Ranking minibinder variants against a bacteriophage protein

The site on this bacteriophage protein posed a mixed chemical problem. Its strands displayed tryptophan, tyrosine and valine side chains among acidic and basic ones, with more charges on the neighbouring loops. A binder had to cover hydrophobic surface while leaving those charges either a partner or access to water.

The target sequence: MRKNRRFTVEDLKEYSISKGYVLEFHRYKKVFTLRKAENPASWSWVYFPHTEDKLVELVDDLTYEGWLIAIDKTITEISEPDKINL

The starting design, a helical minibinder of 79 residues: MTDAQALELKQALIDAMSIREIQRLQRVLSRREQHELKDAFARAFAAGGVSGVVEVARRIREAGTEEDLLRLLEELKAA

Here is the predicted structure of the unmutated complex.
């Protein structure tokens, strides 16, 4: 019996919502943003987890685990403005 | 700013720049400078709405070198 390891954008959105954040895919621009559900002025682009200068463009750019790391990193940046990554 | 205005600002910023322009900003600007630029967009929006956002995007597009872009950011921060 084989495990299915695939995931969908909805899985990523559900994870984000569970943390109080909204993940949005801007298809024609090929960028992802994450914003606070309760304060839409608080948002950031989603970057690759181990770089600070490359935006995630497609769902398939990362594994599910990579996505969770990228989302958690973005949440930290939004939630802790005094810890600005330059 | 209301929630609706904040979402309008975000959408206007995303709409005003192509992915190539966004990638250029991330290559040239530090994360701190990117936050400073987002603040400049917010001020432009407060002053002129969507038109203010479009004007800042136009100036970024016209800044042809990294030096021009960094100079523009300093001008926007000073305004």
């Amino acid at each position: 019996m084989r495990k299915n390891r695939r995931f969908t954008v909805e899985d990523l959105k559900e994870y984000s919502i569970s943390k109080g954040y909204v993940l949005e895919f801007h298809r024609y621009k090929k960028v992802f943003t994450l914003r606070k559900a309760e304060n839409p002025a608080s948002w950031s682009w989603v970057y690759f987890p181990h770089t600070e200068d490359k935006l995630v463009e497609l769902v398939d750019d990362l594994t599910y685990e990579g996505w969770l790391i990228a989302i958690d990193k973005t949440i930290t940046e939004i939630s802790e403005p005094d810890k600005i990554n330059l | 700013m209301t929630d609706a205005q904040a979402l309008e600002l975000k959408q206007a910023l995303i709409d005003a720049m192509s992915i190539r322009e966004i990638q250029r900003l991330q290559r040239v600007l530090s994360r701190r400078e990117q936050h400073e630029l987002k603040d400049a967009f917010a001020r432009a929006f407060a002053a002129g709405g969507v038109s203010g956002v479009v004007e800042v995007a136009r100036r970024i597009r016209e800044a042809g070198t990294e030096e021009d872009l960094l100079r523009l950011l300093e001008e926007l921060k000073a305004a």

Every effect reported here came from scoring a predicted interface, so neither structures nor outcomes were measured. Each round was made from, and compared with, the best design up to that point, called the parent.

Round 1 combined Lys10Arg, Met17Tyr and Gln26Tyr. Lys10, on the binder's first helix, had formed a salt bridge with target Glu24 and rested on Trp43, close to the like charge of Arg35. Met17, in the following loop, had made a backbone hydrogen bond to target Lys29, and Gln26, on the second helix, had leaned on target Tyr47. The variant ranked lower than the parent. It could not be placed reliably on the target, and no one mutation could be blamed.

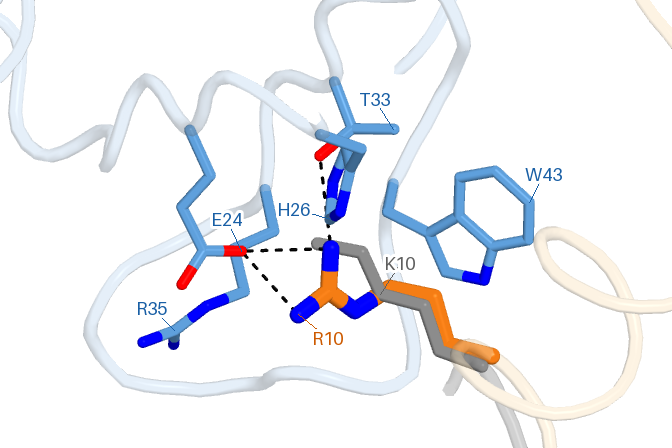
Lys10Arg is shown with the old side chain gray, the new one orange, and target residues including Glu24, Arg35 and Trp43 blue. Here and below, any dashes link polar atoms that lie close in one sampled model; some don't hold up in repeat predictions, and the text doesn't count them.

Round 2 made Asp3Val, Ile14Tyr and Ile19Lys. On the first helix, Asp3 had touched target Pro40, and Ile14 had sat against target His26, Lys29 and Trp45. Ile19, on the second, had met target Val31 and Glu57. This set underperformed in silico and gave no dependable complex. Trading two aliphatic side chains for a bulky phenol and a charge may have spoiled the packing.

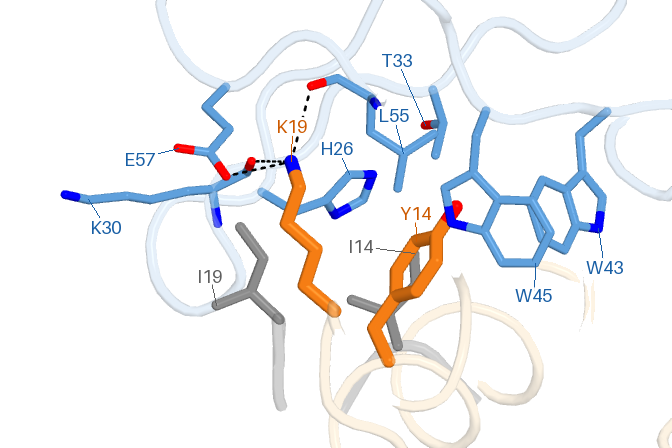
Ile14Tyr and Ile19Lys are shown with target His26, Trp45, Leu55 and Glu57.

Round 3 tried Ile19Leu alone, changing the branching of the side chain that lay on target Val31 and Glu57. It scored level with the parent and was not kept. Leu19 only grazed target Lys29, Lys30, Val31 and Glu57, while binder Arg31 reached target Glu77 and binder Lys38 hydrogen-bonded to the backbone of target Trp43. Those gains may have offset the looser fit.

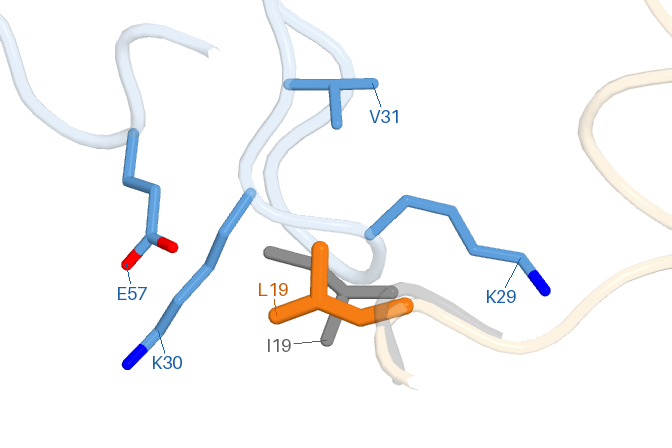
Ile19Leu appears beside target Lys29, Lys30, Val31 and Glu57.

Round 4 paired Lys10Ile with Asp15Glu, replacing the lysine that bridged to target Glu24 and a first-helix aspartate with a backbone hydrogen bond to target Lys29. Predicted binding was about unchanged, so the parent stayed. Ile10 lay against target Thr33 and Trp43, and Glu15 merely brushed Lys29. Among other shifts along the helix, binder Asp3 gained a salt bridge with target Arg35. Hydrophobic packing and this new ion pair possibly made up for the lost one.

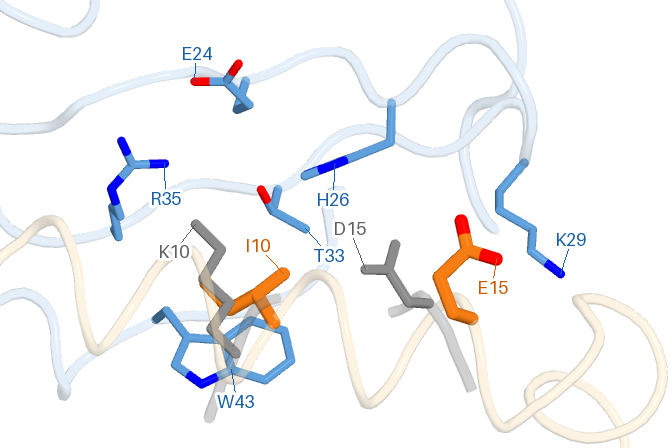
Lys10Ile and Asp15Glu are drawn with target Glu24, Lys29, Thr33 and Trp43.

Round 5 introduced Leu13Gln and Ile14Trp on the first helix. Leu13 had made only glancing contact with target Trp43, whereas Ile14 had fitted against target His26, Lys29 and Trp45. The pair was inferior by the score, and its placement was uncertain. The indole may have been too large, or the glutamine too polar for its aromatic surroundings.

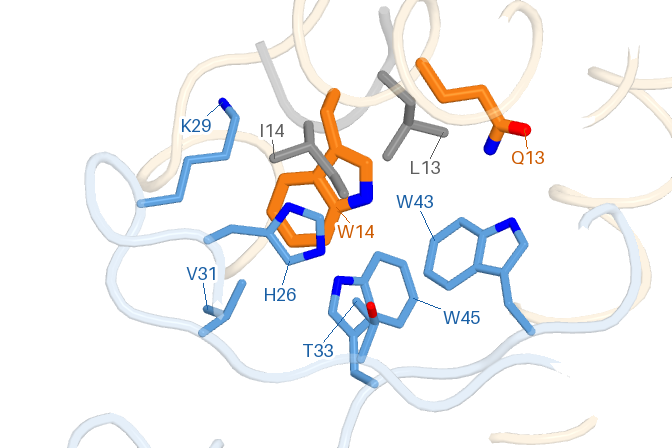
Leu13Gln and Ile14Trp are shown near target His26, Lys29, Trp43 and Trp45.

Round 6 changed the same two residues, next to the target's tryptophans, with Leu13Arg and Ile14Ala. The design scored below the parent, with no trustworthy arrangement of the chains. Alanine would have removed much of the packing at position 14 and arginine would have added a charge beside it, so either could have been responsible.

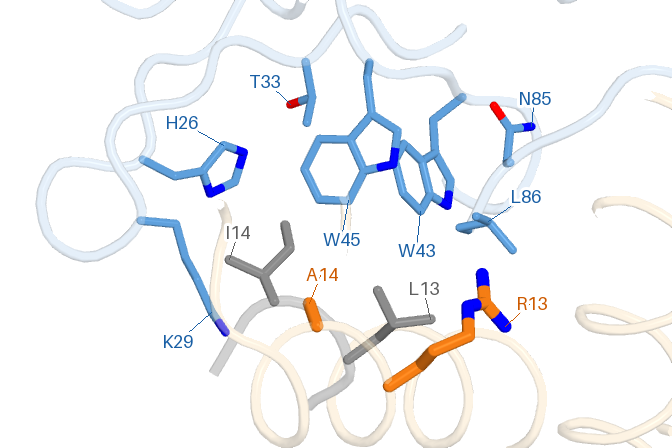
Leu13Arg and Ile14Ala appear with target His26, Thr33, Trp43 and Trp45.

Round 7 put Asp3Val and Leu7Phe near the start of the first helix. Both original residues had touched target Pro40, and Leu7 had also lain along target Arg35. The mutations were predicted to impair binding, and no clear binding mode emerged. A rigid ring might have fitted poorly where leucine had sat, although the two changes were not separated.

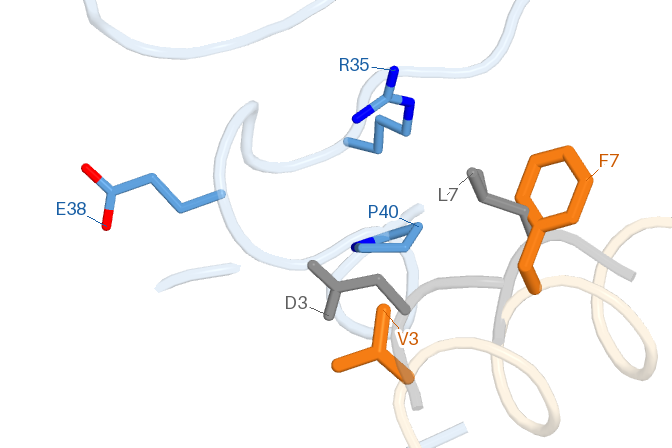
Asp3Val and Leu7Phe are drawn beside target Arg35, Glu38 and Pro40.

Round 8 brought together Lys10Met, Ile19Ala and Lys38Pro. Lys10 had engaged target Glu24 and Trp43, Ile19 had covered target Val31 and Glu57, and Lys38, on the third helix, had lacked a consistent partner. The parent outperformed this variant in silico, and the new geometry was too uncertain to read. Proline tends to disrupt helices, but the lost salt bridge and the shortened side chain at position 19 were also plausible causes.

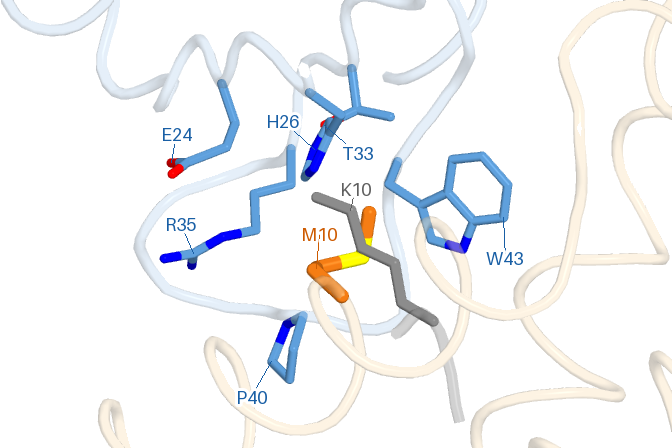
Lys10Met is shown among target Glu24, Thr33, Arg35 and Trp43.

Round 9 tested Lys10Thr with Ile14Met, altering the partner of target Glu24 and the residue resting on target His26, Lys29 and Trp45. It ranked lower and lacked a reliable docked structure. Threonine was probably too short to reach Glu24, and flexible methionine may have packed less snugly than isoleucine.

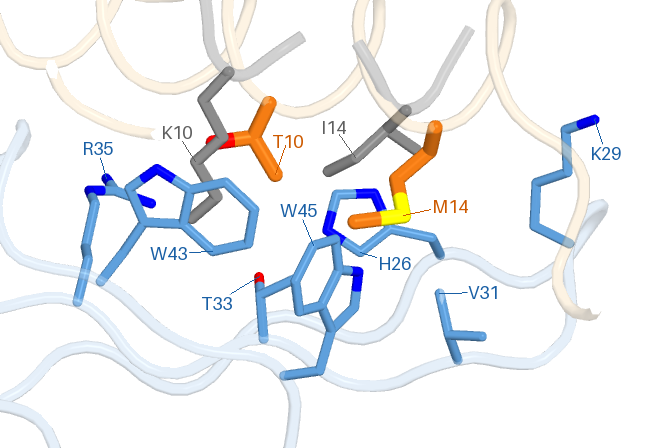
Lys10Thr and Ile14Met appear near target His26, Thr33, Trp43 and Trp45.

Round 10 used Lys10Ser and Asp15Glu, at the positions that had bonded to target Glu24 and Lys29, respectively. The result scored below the parent, with its orientation unresolved. It differed from the round 4 variant only in having serine instead of isoleucine at position 10. That comparison suggested that losing the salt bridge was tolerable if a suitable hydrophobic group still covered target Trp43.

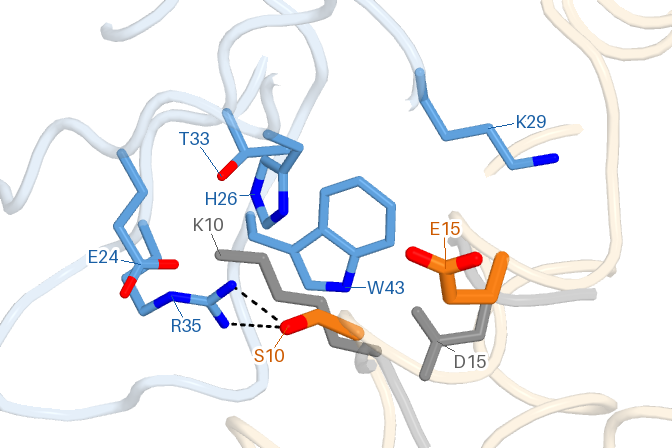
Lys10Ser and Asp15Glu are shown with target Glu24, Lys29, Arg35 and Trp43.

Round 11 made the single mutation Ile14Arg, facing target His26, Lys29 and Trp45. It underperformed in silico and yielded no credible complex. A long cation probably suited neither the hydrophobic packing nor the nearby Lys29. Every variant that replaced Ile14 had ranked lower, consistent with a need for its shape, though only this one isolated the position.

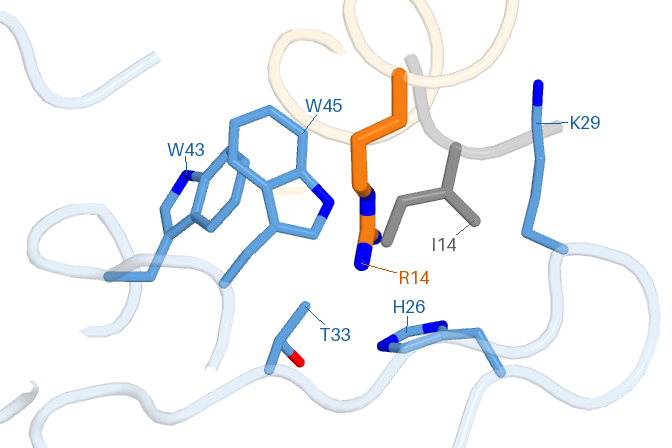
Ile14Arg is drawn with target His26, Lys29, Thr33, Trp43 and Trp45.

Round 12 combined Gln11Leu, Met17Lys and Arg31Lys. Gln11, on the first helix, had skimmed target His26, Met17 had held its backbone bond to target Lys29, and Arg31, on the third helix, had just reached target Ile84 and Asn85. The combination was inferior by the score. There were no reliable contacts to explain this, although repulsion between binder Lys17 and target Lys29 was conceivable.

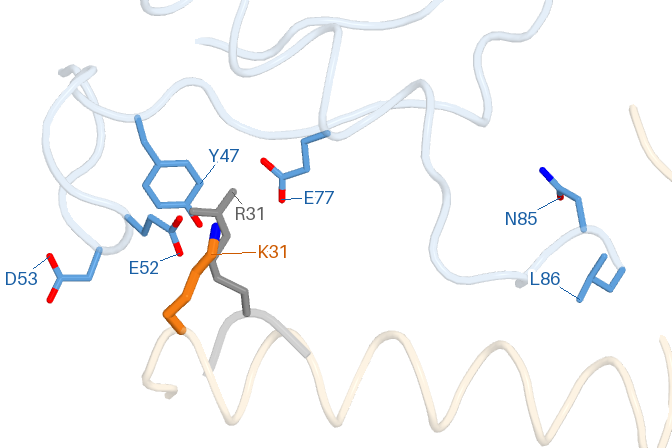
Arg31Lys appears with target Tyr47, Glu52, Glu77 and Asn85.

Round 13 tried Gln23Glu, at a second-helix position that had made no lasting contact with the target. It ranked far higher and became the parent. Glu23 settled against target Asp53, Lys54 and Leu55 and hydrogen-bonded to the Leu55 backbone. Binder Gln26 gained a hydrogen bond to the backbone of target Glu52, and binder Arg27 formed a salt bridge with target Asp53, while Ile14 lost touch with target Trp45. A carboxylate is a strong acceptor for a backbone NH, so it probably anchored the helix to this loop and helped its neighbours engage. That apparently outweighed the like charge of nearby target Glu57.

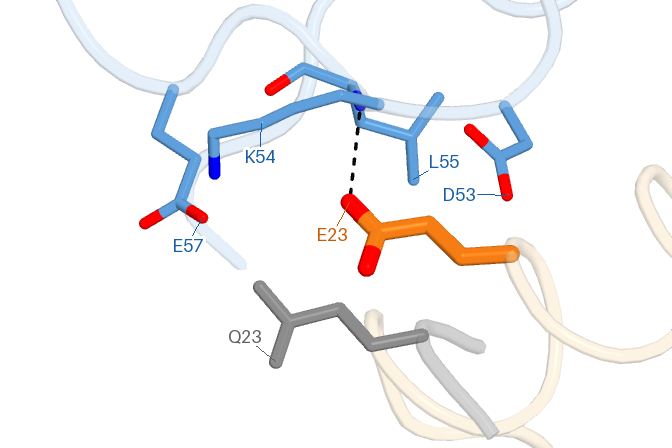
Gln23Glu is shown beside target Asp53, Lys54, Leu55 and Glu57.

Round 14 made Leu25Met and Gln26Arg on the second helix. Leu25 had grazed target Leu86, while Gln26 had contacted target Tyr47 and Asp53, with hydrogen bonds to Tyr47 and the Glu52 backbone. The variant scored above the parent, and both mutations were carried forward. Arg26 gave up the Tyr47 hydrogen bond but kept the other contacts and added a salt bridge with target Glu77. Binder Leu13 also reached target Trp45. Since Met25 had no regular partner, a long cation in this acidic region was the likelier explanation, though it was not tested alone.

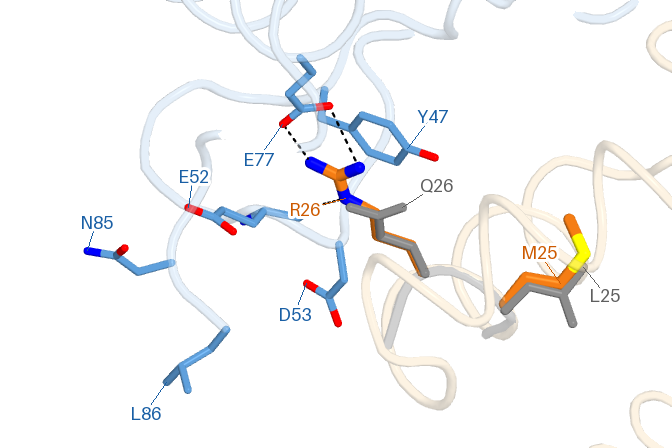
Leu25Met and Gln26Arg are drawn with target Tyr47, Glu52, Asp53, Glu77 and Leu86.

Round 15 introduced Asp3Val, Ile19Trp and Ile22Val. Asp3 had touched target Pro40, Ile19 had spanned target Lys30, Val31, Leu55 and Glu57, and Ile22, a turn further along, had rested on target Trp45 and Leu55. The design ranked alongside the parent and was set aside. Val3 still met Pro40, Trp19 only brushed Leu55, and Val22 contacted Trp45, Tyr47 and Leu55. Binder Glu23 no longer lay close to target Glu57, so reduced repulsion may have balanced the lost packing.

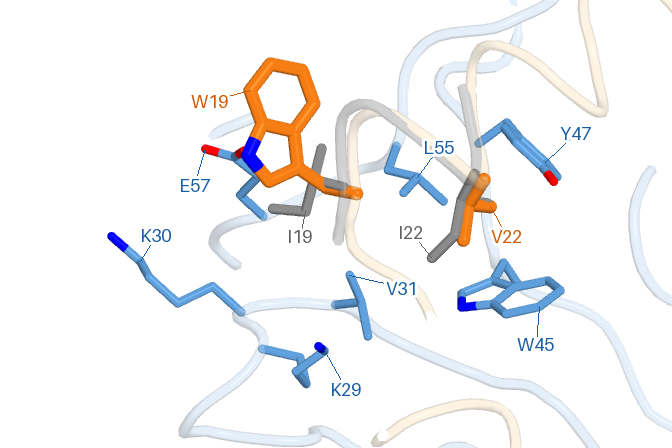
Ile19Trp and Ile22Val appear with target Val31, Trp45, Tyr47 and Leu55.

Round 16 tested Met17Trp in the loop, where this parent's methionine had made only faint contact with target Lys29. The mutation was predicted to impair binding. Trp17 made a backbone hydrogen bond to Lys29, but its ring found no target surface to cover. Binder Ile14 replaced Leu13 on target Trp45, binder Ile19 left target Val31, and binder Arg31 paired with target Glu52. These mixed changes did not clearly explain the result, though the bulky ring may have disturbed nearby packing.

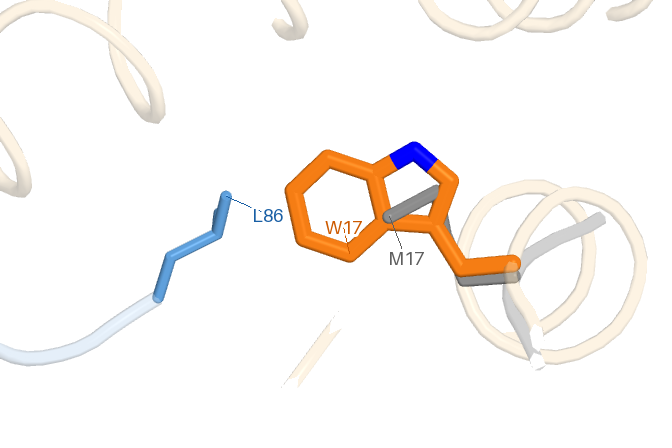
Met17Trp is shown with target Leu86.

Round 17 combined Met17Glu, His35Met and Lys38Tyr. Met17 had skimmed target Lys29, while on the third helix His35 had leaned on target Pro81 and Lys38 had hydrogen-bonded to the backbone of target Trp43. The variant scored far below the parent and could not be positioned with confidence. Losing the lysine's hydrogen bond, altering the Pro81 contact or putting a charge in the loop could each have contributed.

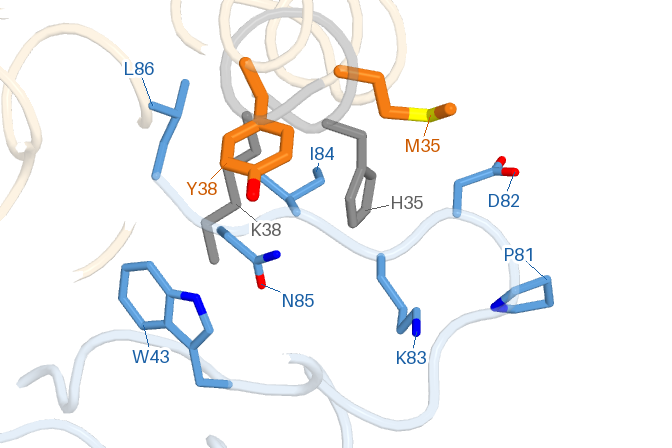
His35Met and Lys38Tyr are drawn near target Trp43, Pro81 and Ile84.

Round 18 made Leu13Ile, Met17Leu and Met25Leu. Leu13 had lain across target Trp43 and Trp45, Met17 had hardly reached target Lys29, and Met25 had lacked a stable target contact. This variant outperformed the parent in silico and replaced it. Ile13 kept both tryptophan contacts, and Leu17 made the backbone bond to Lys29 while also resting on Trp45. Binder Ile14 gained target Trp43, and the restored Leu25 remained without a firm partner. Branched aliphatic groups probably covered the two indoles more closely, but no single mutation could be credited.

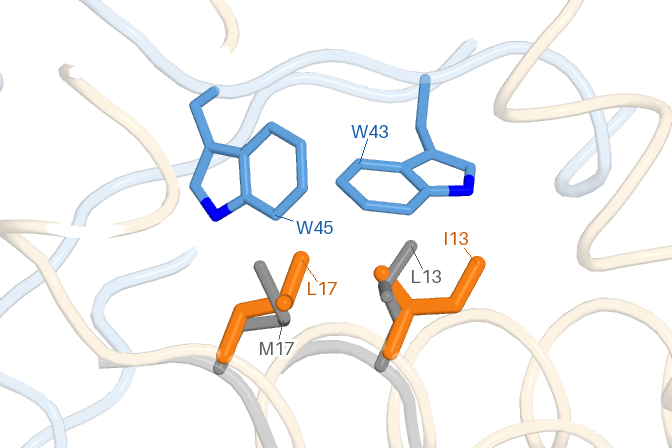
Leu13Ile and Met17Leu appear beside target Trp43 and Trp45.

The round 18 design was the best overall and ranked far higher than the start, with a confidently predicted interface. It carried Leu13Ile, Met17Leu, Gln23Glu and Gln26Arg.

Its sequence: MTDAQALELKQAIIDALSIREIERLRRVLSRREQHELKDAFARAFAAGGVSGVVEVARRIREAGTEEDLLRLLEELKAA

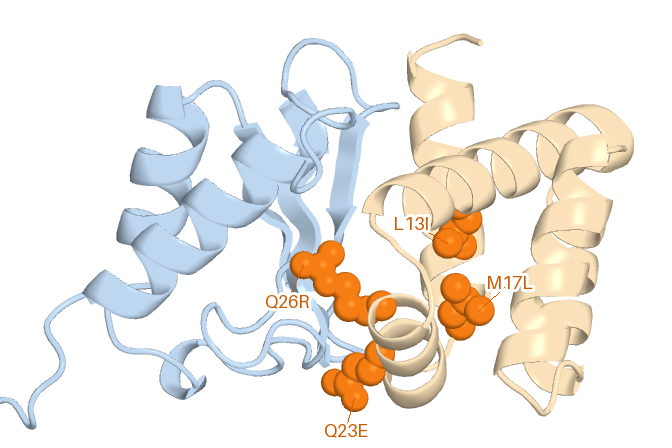
The final complex is shown with the target pale blue, the binder pale orange and the side chains that differ from the start as orange spheres.

Taken together, the predictions favored an aliphatic centre with well-placed polar groups around it. Binder Ile13, Ile14, Leu17 and Ile22 covered the target surface around Trp43, Trp45, Tyr47 and Leu55. The clearest single preference was for glutamate at binder position 23, hydrogen-bonded to the backbone of target Leu55. Arginine at 26 appeared to suit target Glu52 and Glu77, and binder Lys38 supplied a hydrogen bond to the target's Trp43 backbone. Position 10 was served by lysine, which paired with target Glu24 while covering Trp43, or about equally by isoleucine in one combination. Positions 3 and 19 tolerated some variation, and 22 accepted valine alongside other changes.

The predictions argued most directly against arginine at binder position 14, tryptophan at 17 and serine at 10. With less certainty, because the mutations came in groups, they also disfavored other replacements of Ile14, polar or charged residues at 13 and 17, phenylalanine at 7 and proline in the third helix.